Substitutions in a minibinder against a Staphylococcus transposase family protein

The target was a transposase family protein from Staphylococcus, or possibly one domain of it.

Target sequence: MCNDISEILGIKVKNLKITQNLGLHVHKNVQALFYEGQLTYHPSACECCGIKNDNHLIIKHGFRKTNVYMGLIFERPAYLKLKKQRFYCKACQRTFTAETPYIQPRCTISNEVKRMMTWKLSKVTSEKDIAESLCVSPSTVHRHLKVVIR

Starting binder sequence: SDEDIMYDIYDLAEDLMDDLQDLAVEKFGAGEGDDDDEEEEEFKDKAFGKDMKKIKAALKELEKYLEKGDLKKFKKALAKLMDMMMDALEKILQ

Backbone model:
């Protein structure tokens, strides 16, 4: 039996497959782990117009690619090269992209890393120390602080 | 740092190119092909498809200079990419 890469990483996300371990690569001057993944499914209806997906009205039409920071795995930064399925609705001629709770649209940092930043900010820790401990930029921590302190 | 900013700019450029592609598909219609095939035609308009391929190649060139840390060439490649995307956007908006 093959071990599921996502199970080993502790990432059990519906419709998300970790398809390859790309190994260690230098990224932002550090060695980081890289994985490849795909987010796809069969929509039951169009997110734009609501029509039911009968007779292939909603088709798969390419991918939207992003590099998602997953946080630290065994003290190494880890990235997922994620292919998010594009869909096209023949009825309304609109596009939409596969979604997951794991990462918000147009975001390059997983929700788990954001949760950890929130927790560390509550501990009266300097932004510099948070950035170093999570392997994110100080500007990323500062932007997240602005979201949190509303 | 300059390098962190370059990575942020690249991510934005890629996101903008993806938005441009979605707008073009909505304007010109999706190309014919297998639903599951990544090699399917992106657009019914073949001339715009050629423009889009050039934009994708320009984005790949931008990524090359990002990986090398070459700020000067990165800026030049970015300006070229942005000009190409603006020209393509004008065609979509006509």
């Amino acid at each position: 039996m093959c071990n599921d890469i996502s199970e080993i990483l502790g990432i059990k996300v519906k419709n998300l497959k970790i398809t390859q371990n790309l190994g260690l690569h230098v990224h932002k001057n550090v060695q980081a782990l890289f994985y490849e993944g795909q987010l796809t499914y069969h929509p039951s209806a169009c997110e734009c117009c609501g029509i039911k997906n009968d007779n292939h009205l909603i088709i798969k039409h390419g991918f939207r690619k992003t590099n998602v920071y997953m946080g630290l795995i065994f003290e190494r930064p880890a990235y997922l090269k994620l292919k998010k399925q594009r869909f096209y609705c023949k009825a309304c001629q609109r596009t939409f992209t596969a979604e997951t709770p794991y990462i918000q649209p147009r975001c390059t940092i997983s929700n788990e890393v954001k949760r950890m930043m929130t927790w560390k900010l509550s501990k009266v820790t300097s932004e510099k120390d948070i950035a170093e401990s999570l392997c994110v930029s100080p500007s990323t921590v500062h932007r997240h602080l602005k979201v949190v302190i509303r | 740092s300059d390098e962190d900013i370059m990575y942020d700019i690249y991510d934005l450029a890629e996101d903008l190119m993806d938005d441009l592609q979605d707008l073009a598909v909505e304007k010109f219609g999706a190309g014919e092909g297998d639903d599951d095939d990544e090699e399917e035609e992106e657009f019914k308009d073949k001339a715009f498809g050629k423009d889009m391929k050039k934009i994708k190649a320009a984005l790949k060139e931008l990524e090359k200079y990002l990986e090398k840390g070459d700020l000067k060439k990165f800026k030049k490649a970015l300006a070229k990419l942005m000009d190409m995307m603006m020209d393509a956007l004008e065609k979509i908006l006509q």

All structures and binding outcomes here were predicted from computer models, and none was measured.

When Gln21→Arg/Asp35→Glu was introduced into the starting binder, the first baseline, the predicted complex was weaker. In the binder's first helix, Gln21 had grazed target Arg86. Arg21 hydrogen-bonded to the backbone of target Phe63 but put a positive charge beside Arg86, a plausible source of repulsion. Glu35, in the following loop, brushed target Gly62 and Phe63, and the binder adopted a different pose.

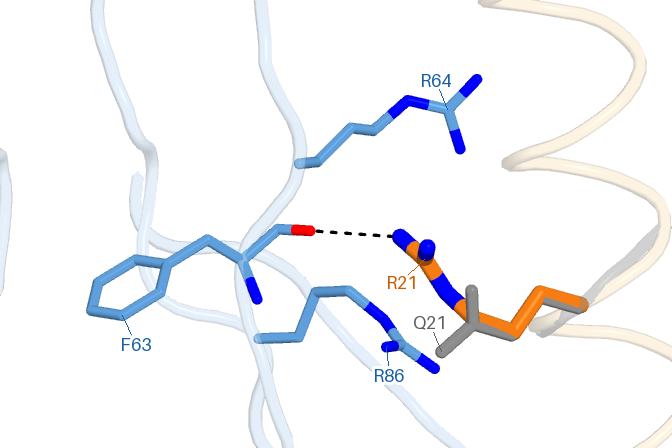
Gln21→Arg near target Phe63, Arg64 and Arg86, with the old side chain gray, the new one orange and target residues blue. In every panel, a dashed line is a polar contact in that particular model; the discussion ignores those that don't recur across predictions.

Asp15→Glu/Ala30→Arg made the binder much worse at its predicted binding. Helix residue Asp15 had formed salt bridges with target Arg64 and Arg106, while loop residue Ala30 lay against target His61 and Tyr88. The variant could not be placed reliably, so misplacement of the longer acid and crowding by arginine remained guesses.

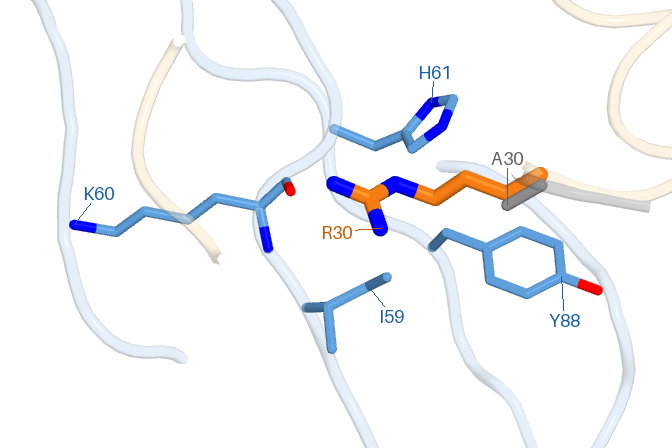
Ala30→Arg with target Ile59, Lys60, His61 and Tyr88.

Swapping in Asp4→Glu/Asp19→Pro/Asp22→Lys/Glu41→Leu left a far weaker predicted binder, with no dependable pose. Asp4 and Glu41 had been peripheral, but Asp19 had paired with target Arg64 and Arg106, and Asp22 with Arg64 and Arg86. Proline tends to break a helix, and lysine reversed a charge facing arginines, so either could have been damaging.

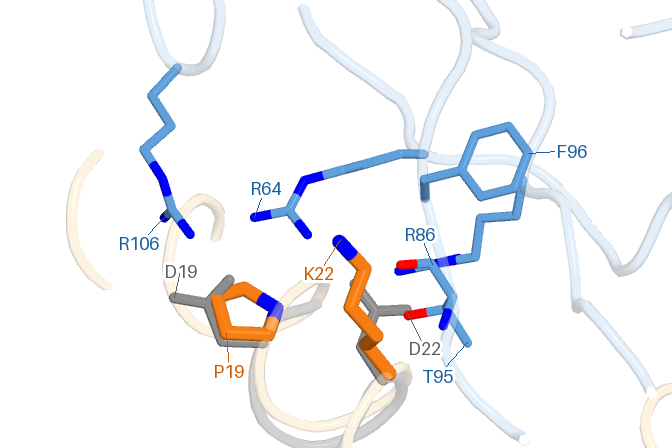
Asp22→Lys/Asp19→Pro with target Arg64, Arg86 and Arg106.

Taken as a set, Val25→Leu/Glu39→Asp/Glu41→Pro appeared to disfavor binding in the model. Helix residue Val25 had nestled against target His61, Tyr88 and Thr95, and Leu25 kept only Tyr88 and Thr95. In the loop, Asp39 paired with target Lys65 and Lys83, and Pro41 met His61. The pose shifted and binder Asp18 lost its salt bridge to target Arg64, which may have outweighed the gains.

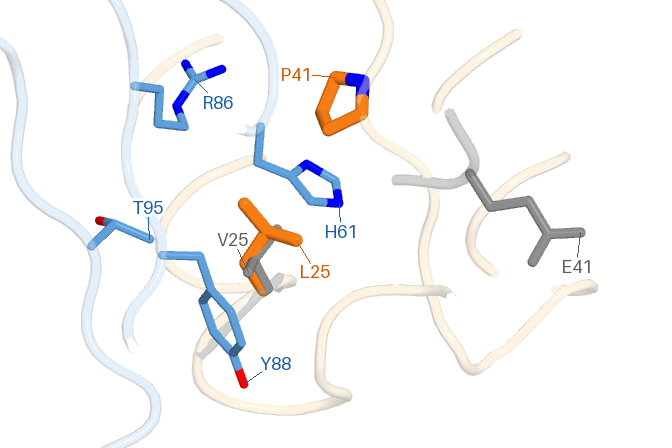
Val25→Leu/Glu41→Pro with target His61, Arg86, Tyr88 and Thr95.

With Glu3→Asp/Glu14→Pro/Asp15→Glu/Glu26→Pro, the predicted complex was far weaker and its arrangement uncertain. Glu3 had hydrogen-bonded to target Asn29, and Glu26 had both paired with target Arg94 and hydrogen-bonded to Thr95. This step removed the Glu26 acid, lengthened Asp15 again and put prolines into the contact helix, where they probably distorted it.

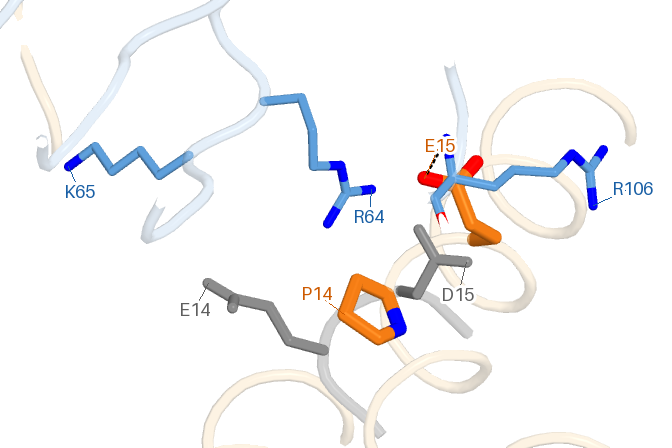
Asp15→Glu/Glu14→Pro with target Arg64, Lys65 and Arg106.

Glu14→Tyr/Asp18→Glu/Glu26→Gln made modelled binding much worse. Glu14 had only skimmed target Lys65, whereas Asp18 had bridged target Arg64 and Arg86. No trustworthy complex emerged. Glu18 kept the charge but changed its reach, and Gln26 could form no salt bridge with target Arg94, so even conservative substitutions were suspects alongside the bulky tyrosine.

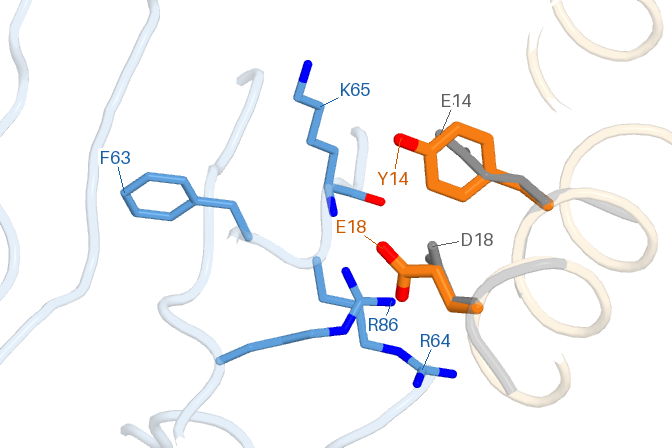
Asp18→Glu/Glu14→Tyr with target Phe63, Arg64, Lys65 and Arg86.

Swapping in Asp19→Glu/Asp35→Leu/Glu38→Gln/Glu41→Gln gave a weaker predicted binder. Glu19 kept the salt bridge to target Arg64 but traded Arg106 for Ile109. Leu35 reached target Lys60 and His61, while neither glutamine made a lasting contact. The pose moved and binder Asp18 lost its pairing with target Arg86, suggesting that new loop contacts did not repay the lost salt bridges.

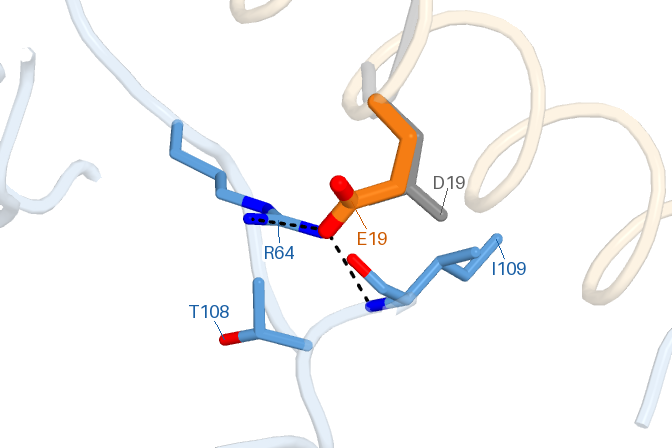
Asp19→Glu with target Arg64, Thr108 and Ile109.

Together, Gly33→Ile/Asp35→Asn appeared to favor predicted binding, and this variant became the baseline. Neither loop position held a persistent target contact before or after, although binder Glu38 gained a hydrogen bond to target Gln38. The contacts did not really explain the gain. Replacing a flexible glycine and removing a charge may have steadied this very acidic loop.

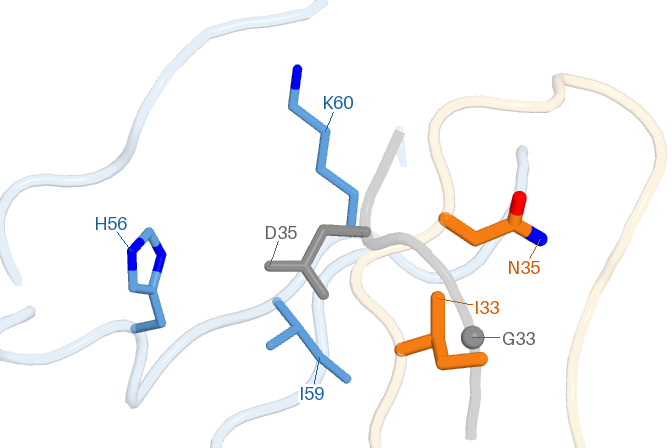
Asp35→Asn/Gly33→Ile with target His56, Ile59 and Lys60.

When Asp18→Ser/Asp19→Met/Glu42→Asp was introduced, the predicted complex was much weaker than the new baseline. Ser18 still touched target Arg64 but lacked the salt bridge to Arg86, and Met19 gave up both Arg64 and Arg106. Asp42 preserved the loop's backbone hydrogen bond with target His61. Binder Glu26 also lost its hydrogen bonds to target Thr95, so a general loosening along the helix seemed responsible.

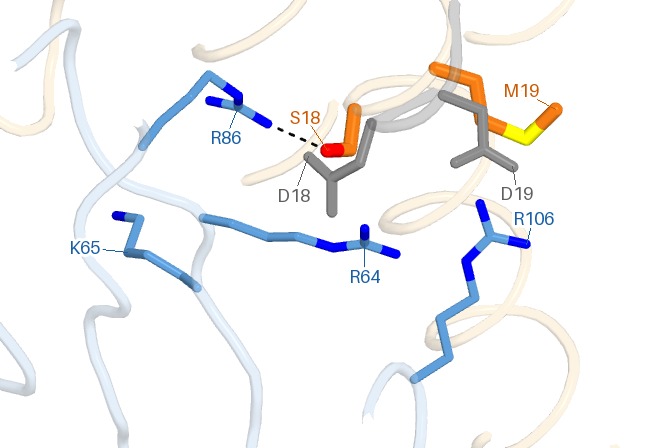
Asp18→Ser/Asp19→Met with target Arg64, Lys65, Arg86 and Arg106.

Asp4→Asn/Glu14→Tyr/Val25→Met/Ile33→Phe made the binder far worse in predicted binding and left its position unresolved. Of the replaced residues, only Val25 had been well engaged, against target His61, Tyr88 and Thr95. Long, flexible methionine may have fitted there poorly, but the new aromatic residues could equally have been the cause.

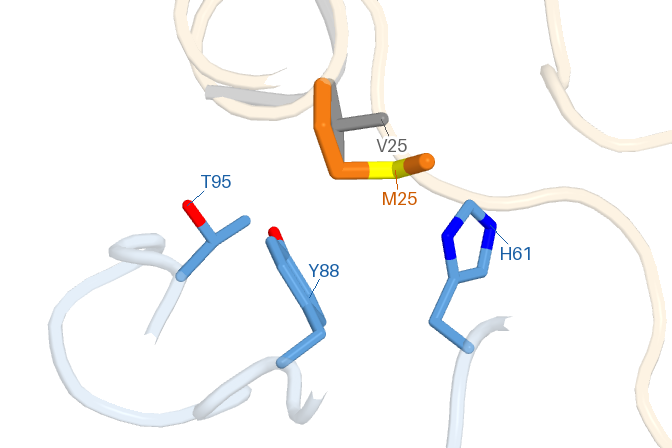
Val25→Met with target His61, Tyr88 and Thr95.

Swapping in Glu3→Ser/Asp22→Trp lowered the predicted affinity. Ser3 hydrogen-bonded to target Asn29, which Glu3 had only grazed in this baseline. Trp22 spread over target His61, Gly62 and Arg86 but surrendered the aspartate's salt bridges to Arg64 and Arg86. The binder shifted, and its Asp18 also stopped pairing with Arg86. Aromatic bulk seemed a poor exchange for charge here.

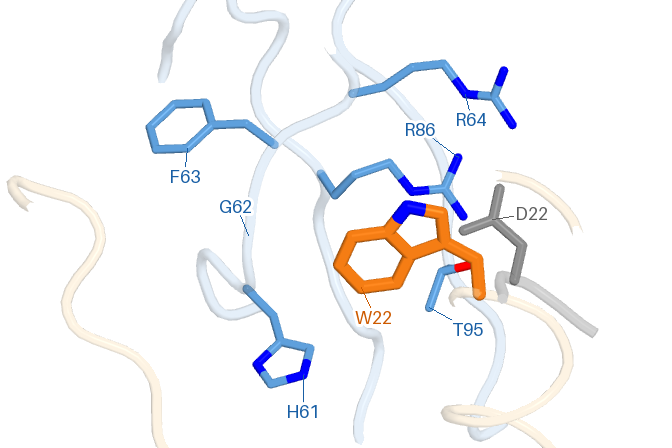
Asp22→Trp with target His61, Gly62, Arg64 and Arg86.

As a group, Gln21→Glu/Ala30→Gly/Ile33→Gly/Asn35→Asp appeared to disfavor modelled binding. Glu21 gained a salt bridge to target Arg86, but Gly30 retained little of alanine's contact with target His61 and Tyr88, and binder Glu42 lost its hydrogen bond to His61. This step also undid both adopted substitutions, so a looser loop may have outweighed the new charge pair.

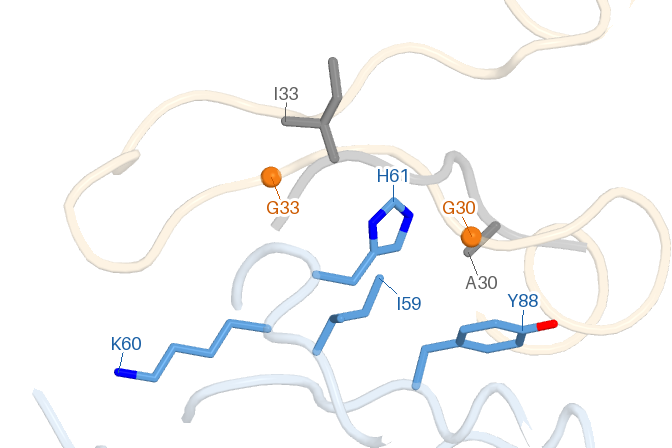
Ala30→Gly/Ile33→Gly with target Ile59, Lys60, His61 and Tyr88.

Once Asp4→Glu/Gln21→Asn/Glu26→Trp/Glu39→Tyr was introduced, the predicted complex was far weaker, with no credible binding geometry. Asp4 and Gln21 had made only glancing contacts. However, Glu26 had held target Arg94 and Thr95, and Glu39 had paired with target Lys65 in this baseline. Replacing these acids with aromatics was the likelier cause.

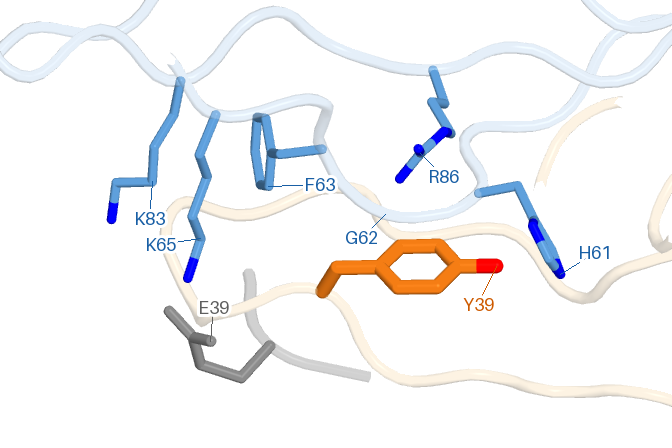
Glu39→Tyr with target Phe63, Lys65, Lys83 and Arg86.

Asp18→Gln/Val25→Glu/Asp36→Gln/Glu42→Ser made predicted binding much worse, and the model found no convincing pose. Gln18 lengthened and neutralized a partner of target Arg86, while Glu25 put a charge where nonpolar valine had met target His61, Tyr88 and Thr95. Either might have been costly. Asp36 had held no regular contact, and Glu42 had offered a backbone hydrogen bond.

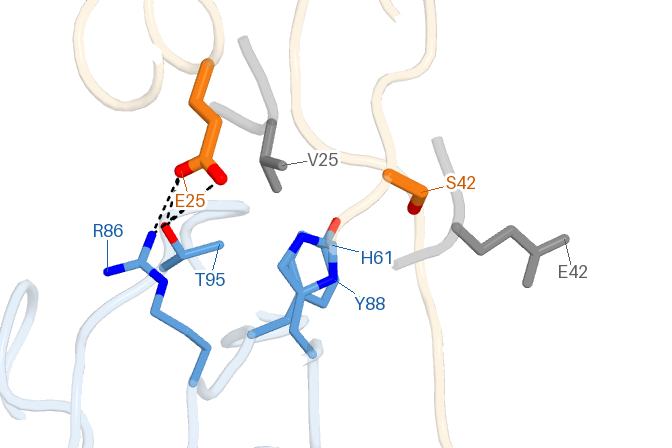
Val25→Glu/Glu42→Ser with target His61, Arg86, Tyr88 and Thr95.

Swapping in Asp8→Ser/Glu14→Tyr/Glu42→Tyr left a much weaker predicted binder that could not be positioned with confidence. Asp8 had no lasting contact, Glu14 skimmed target Lys65, and Glu42 bonded to target His61, so the old contacts explained little. Every variant containing Tyr14 had fared very poorly, though always with other substitutions present.

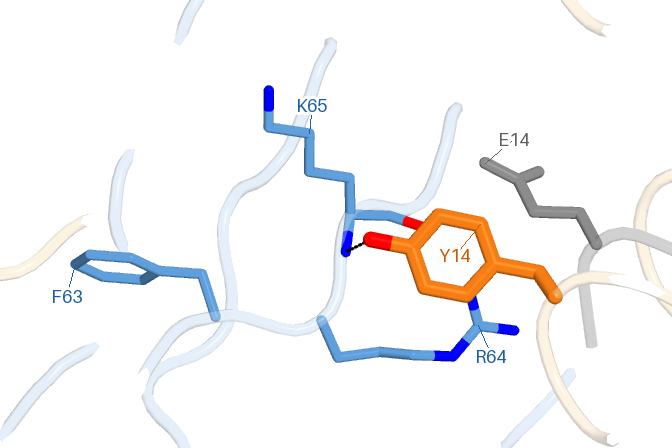
Glu14→Tyr with target Phe63, Arg64 and Lys65.

In combination, Glu3→Ile/Asp18→Asn/Gly31→Lys/Glu39→Asp appeared to favor computed binding, and it was carried forward as the baseline. Asn18 gave up the salt bridge to target Arg86 but hydrogen-bonded with Arg64, Arg86 and the Lys65 backbone. Lys31 gained a backbone hydrogen bond with target His61, Ile3 stayed peripheral, and Asp39 lost the pairing with Lys65. Given the results with Glu, Gln and Ser, position 18 perhaps needed aspartate's shape more than its charge, although Asn18 was never tested alone.

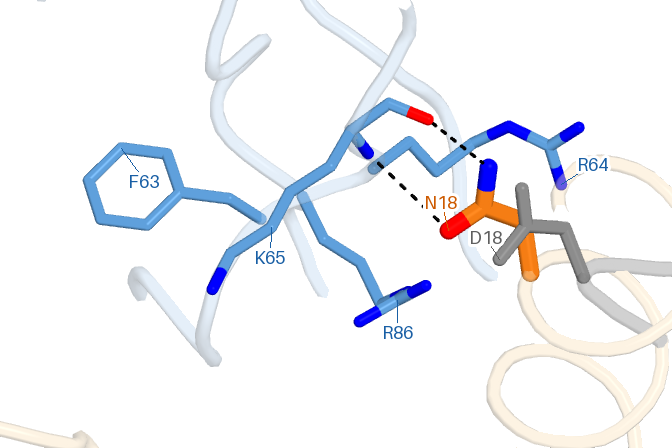
Asp18→Asn with target Phe63, Arg64, Lys65 and Arg86.

When Val25→Thr/Ala30→Tyr/Lys31→Tyr/Glu32→Ile was introduced, the predicted complex was far weaker. Thr25 kept valine's contacts and added a hydrogen bond to target His61. In the loop, however, Tyr30 lost target Tyr88, Tyr31 lost the bond to His61, and Ile32 kept target Ile59 while losing His56 and Lys60. Binder Asn18 also lost a hydrogen bond with target Arg64. The bulkier loop may have seated badly.

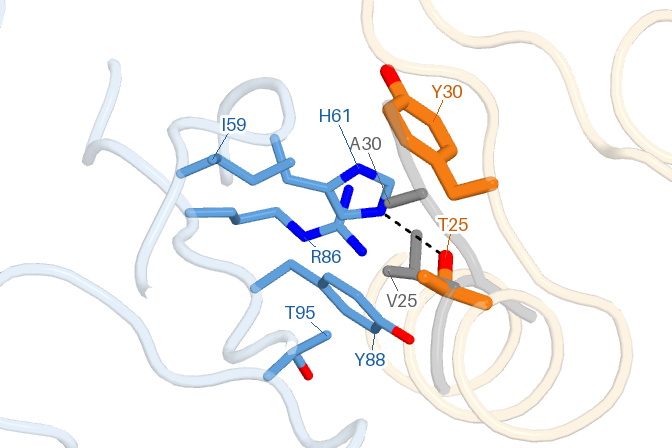
Val25→Thr/Ala30→Tyr with target Ile59, His61, Tyr88 and Thr95.

Glu14→Asn/Val25→Leu/Ala30→Pro improved the binder's predicted binding and became the baseline. Asn14 turned a glancing contact into a hydrogen bond with the backbone of target Lys65. Leu25 added target Arg86 to His61, Tyr88 and Thr95, and Pro30 added target Ile59 to His61 and Tyr88, although binder Lys31 lost its bond to His61. Leu25 had also appeared in a weaker variant, so its value probably depended on the accompanying substitutions.

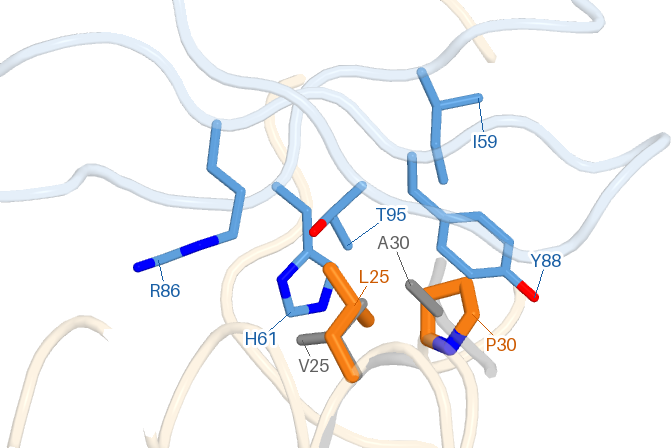
Val25→Leu/Ala30→Pro with target Ile59, His61, Arg86, Tyr88 and Thr95.

That design was the best overall, with a confidently modelled interface and far better predicted binding than the start. It carried Glu3→Ile/Glu14→Asn/Asp18→Asn/Val25→Leu/Ala30→Pro/Gly31→Lys/Gly33→Ile/Asp35→Asn/Glu39→Asp.

Final binder sequence: SDIDIMYDIYDLANDLMNDLQDLALEKFGPKEIDNDDEDEEEFKDKAFGKDMKKIKAALKELEKYLEKGDLKKFKKALAKLMDMMMDALEKILQ

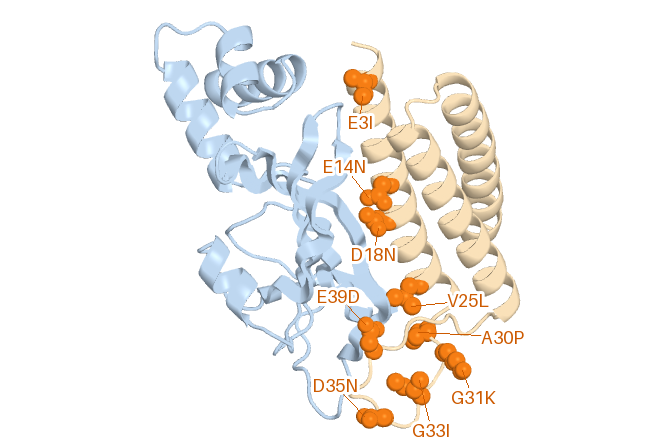
The whole final complex, with the target pale blue, the binder pale orange and side chains that differ from the start as orange spheres.

The predictions favored an unbroken helix presenting acids to the target's arginines: binder Asp15 and Asp19 to Arg64 and Arg106, Asp22 to Arg64 and Arg86, and Glu26 to Arg94 and neighboring Thr95. Every variant that altered these acids fared worse, even with glutamate for aspartate. At binder positions 14 and 18, the models favored short amides that could hydrogen-bond to the backbone of target Lys65.

The target surface around Ile59, His61, Tyr88 and Thr95 appeared to suit nonpolar side chains of modest size, with Leu25 and Pro30 the best pairing seen. Binder Tyr7 against target His27 and Lys28, and the backbone hydrogen bond between binder Glu42 and target His61, supported the interface.

Because substitutions always came in groups, single-position lessons remained inferences. The predictions argued against proline within the contact helix, positive charges facing target Arg86, tyrosine at binder position 14, glycine or large residues at position 30, and new contacts bought at the expense of the helix's salt bridges.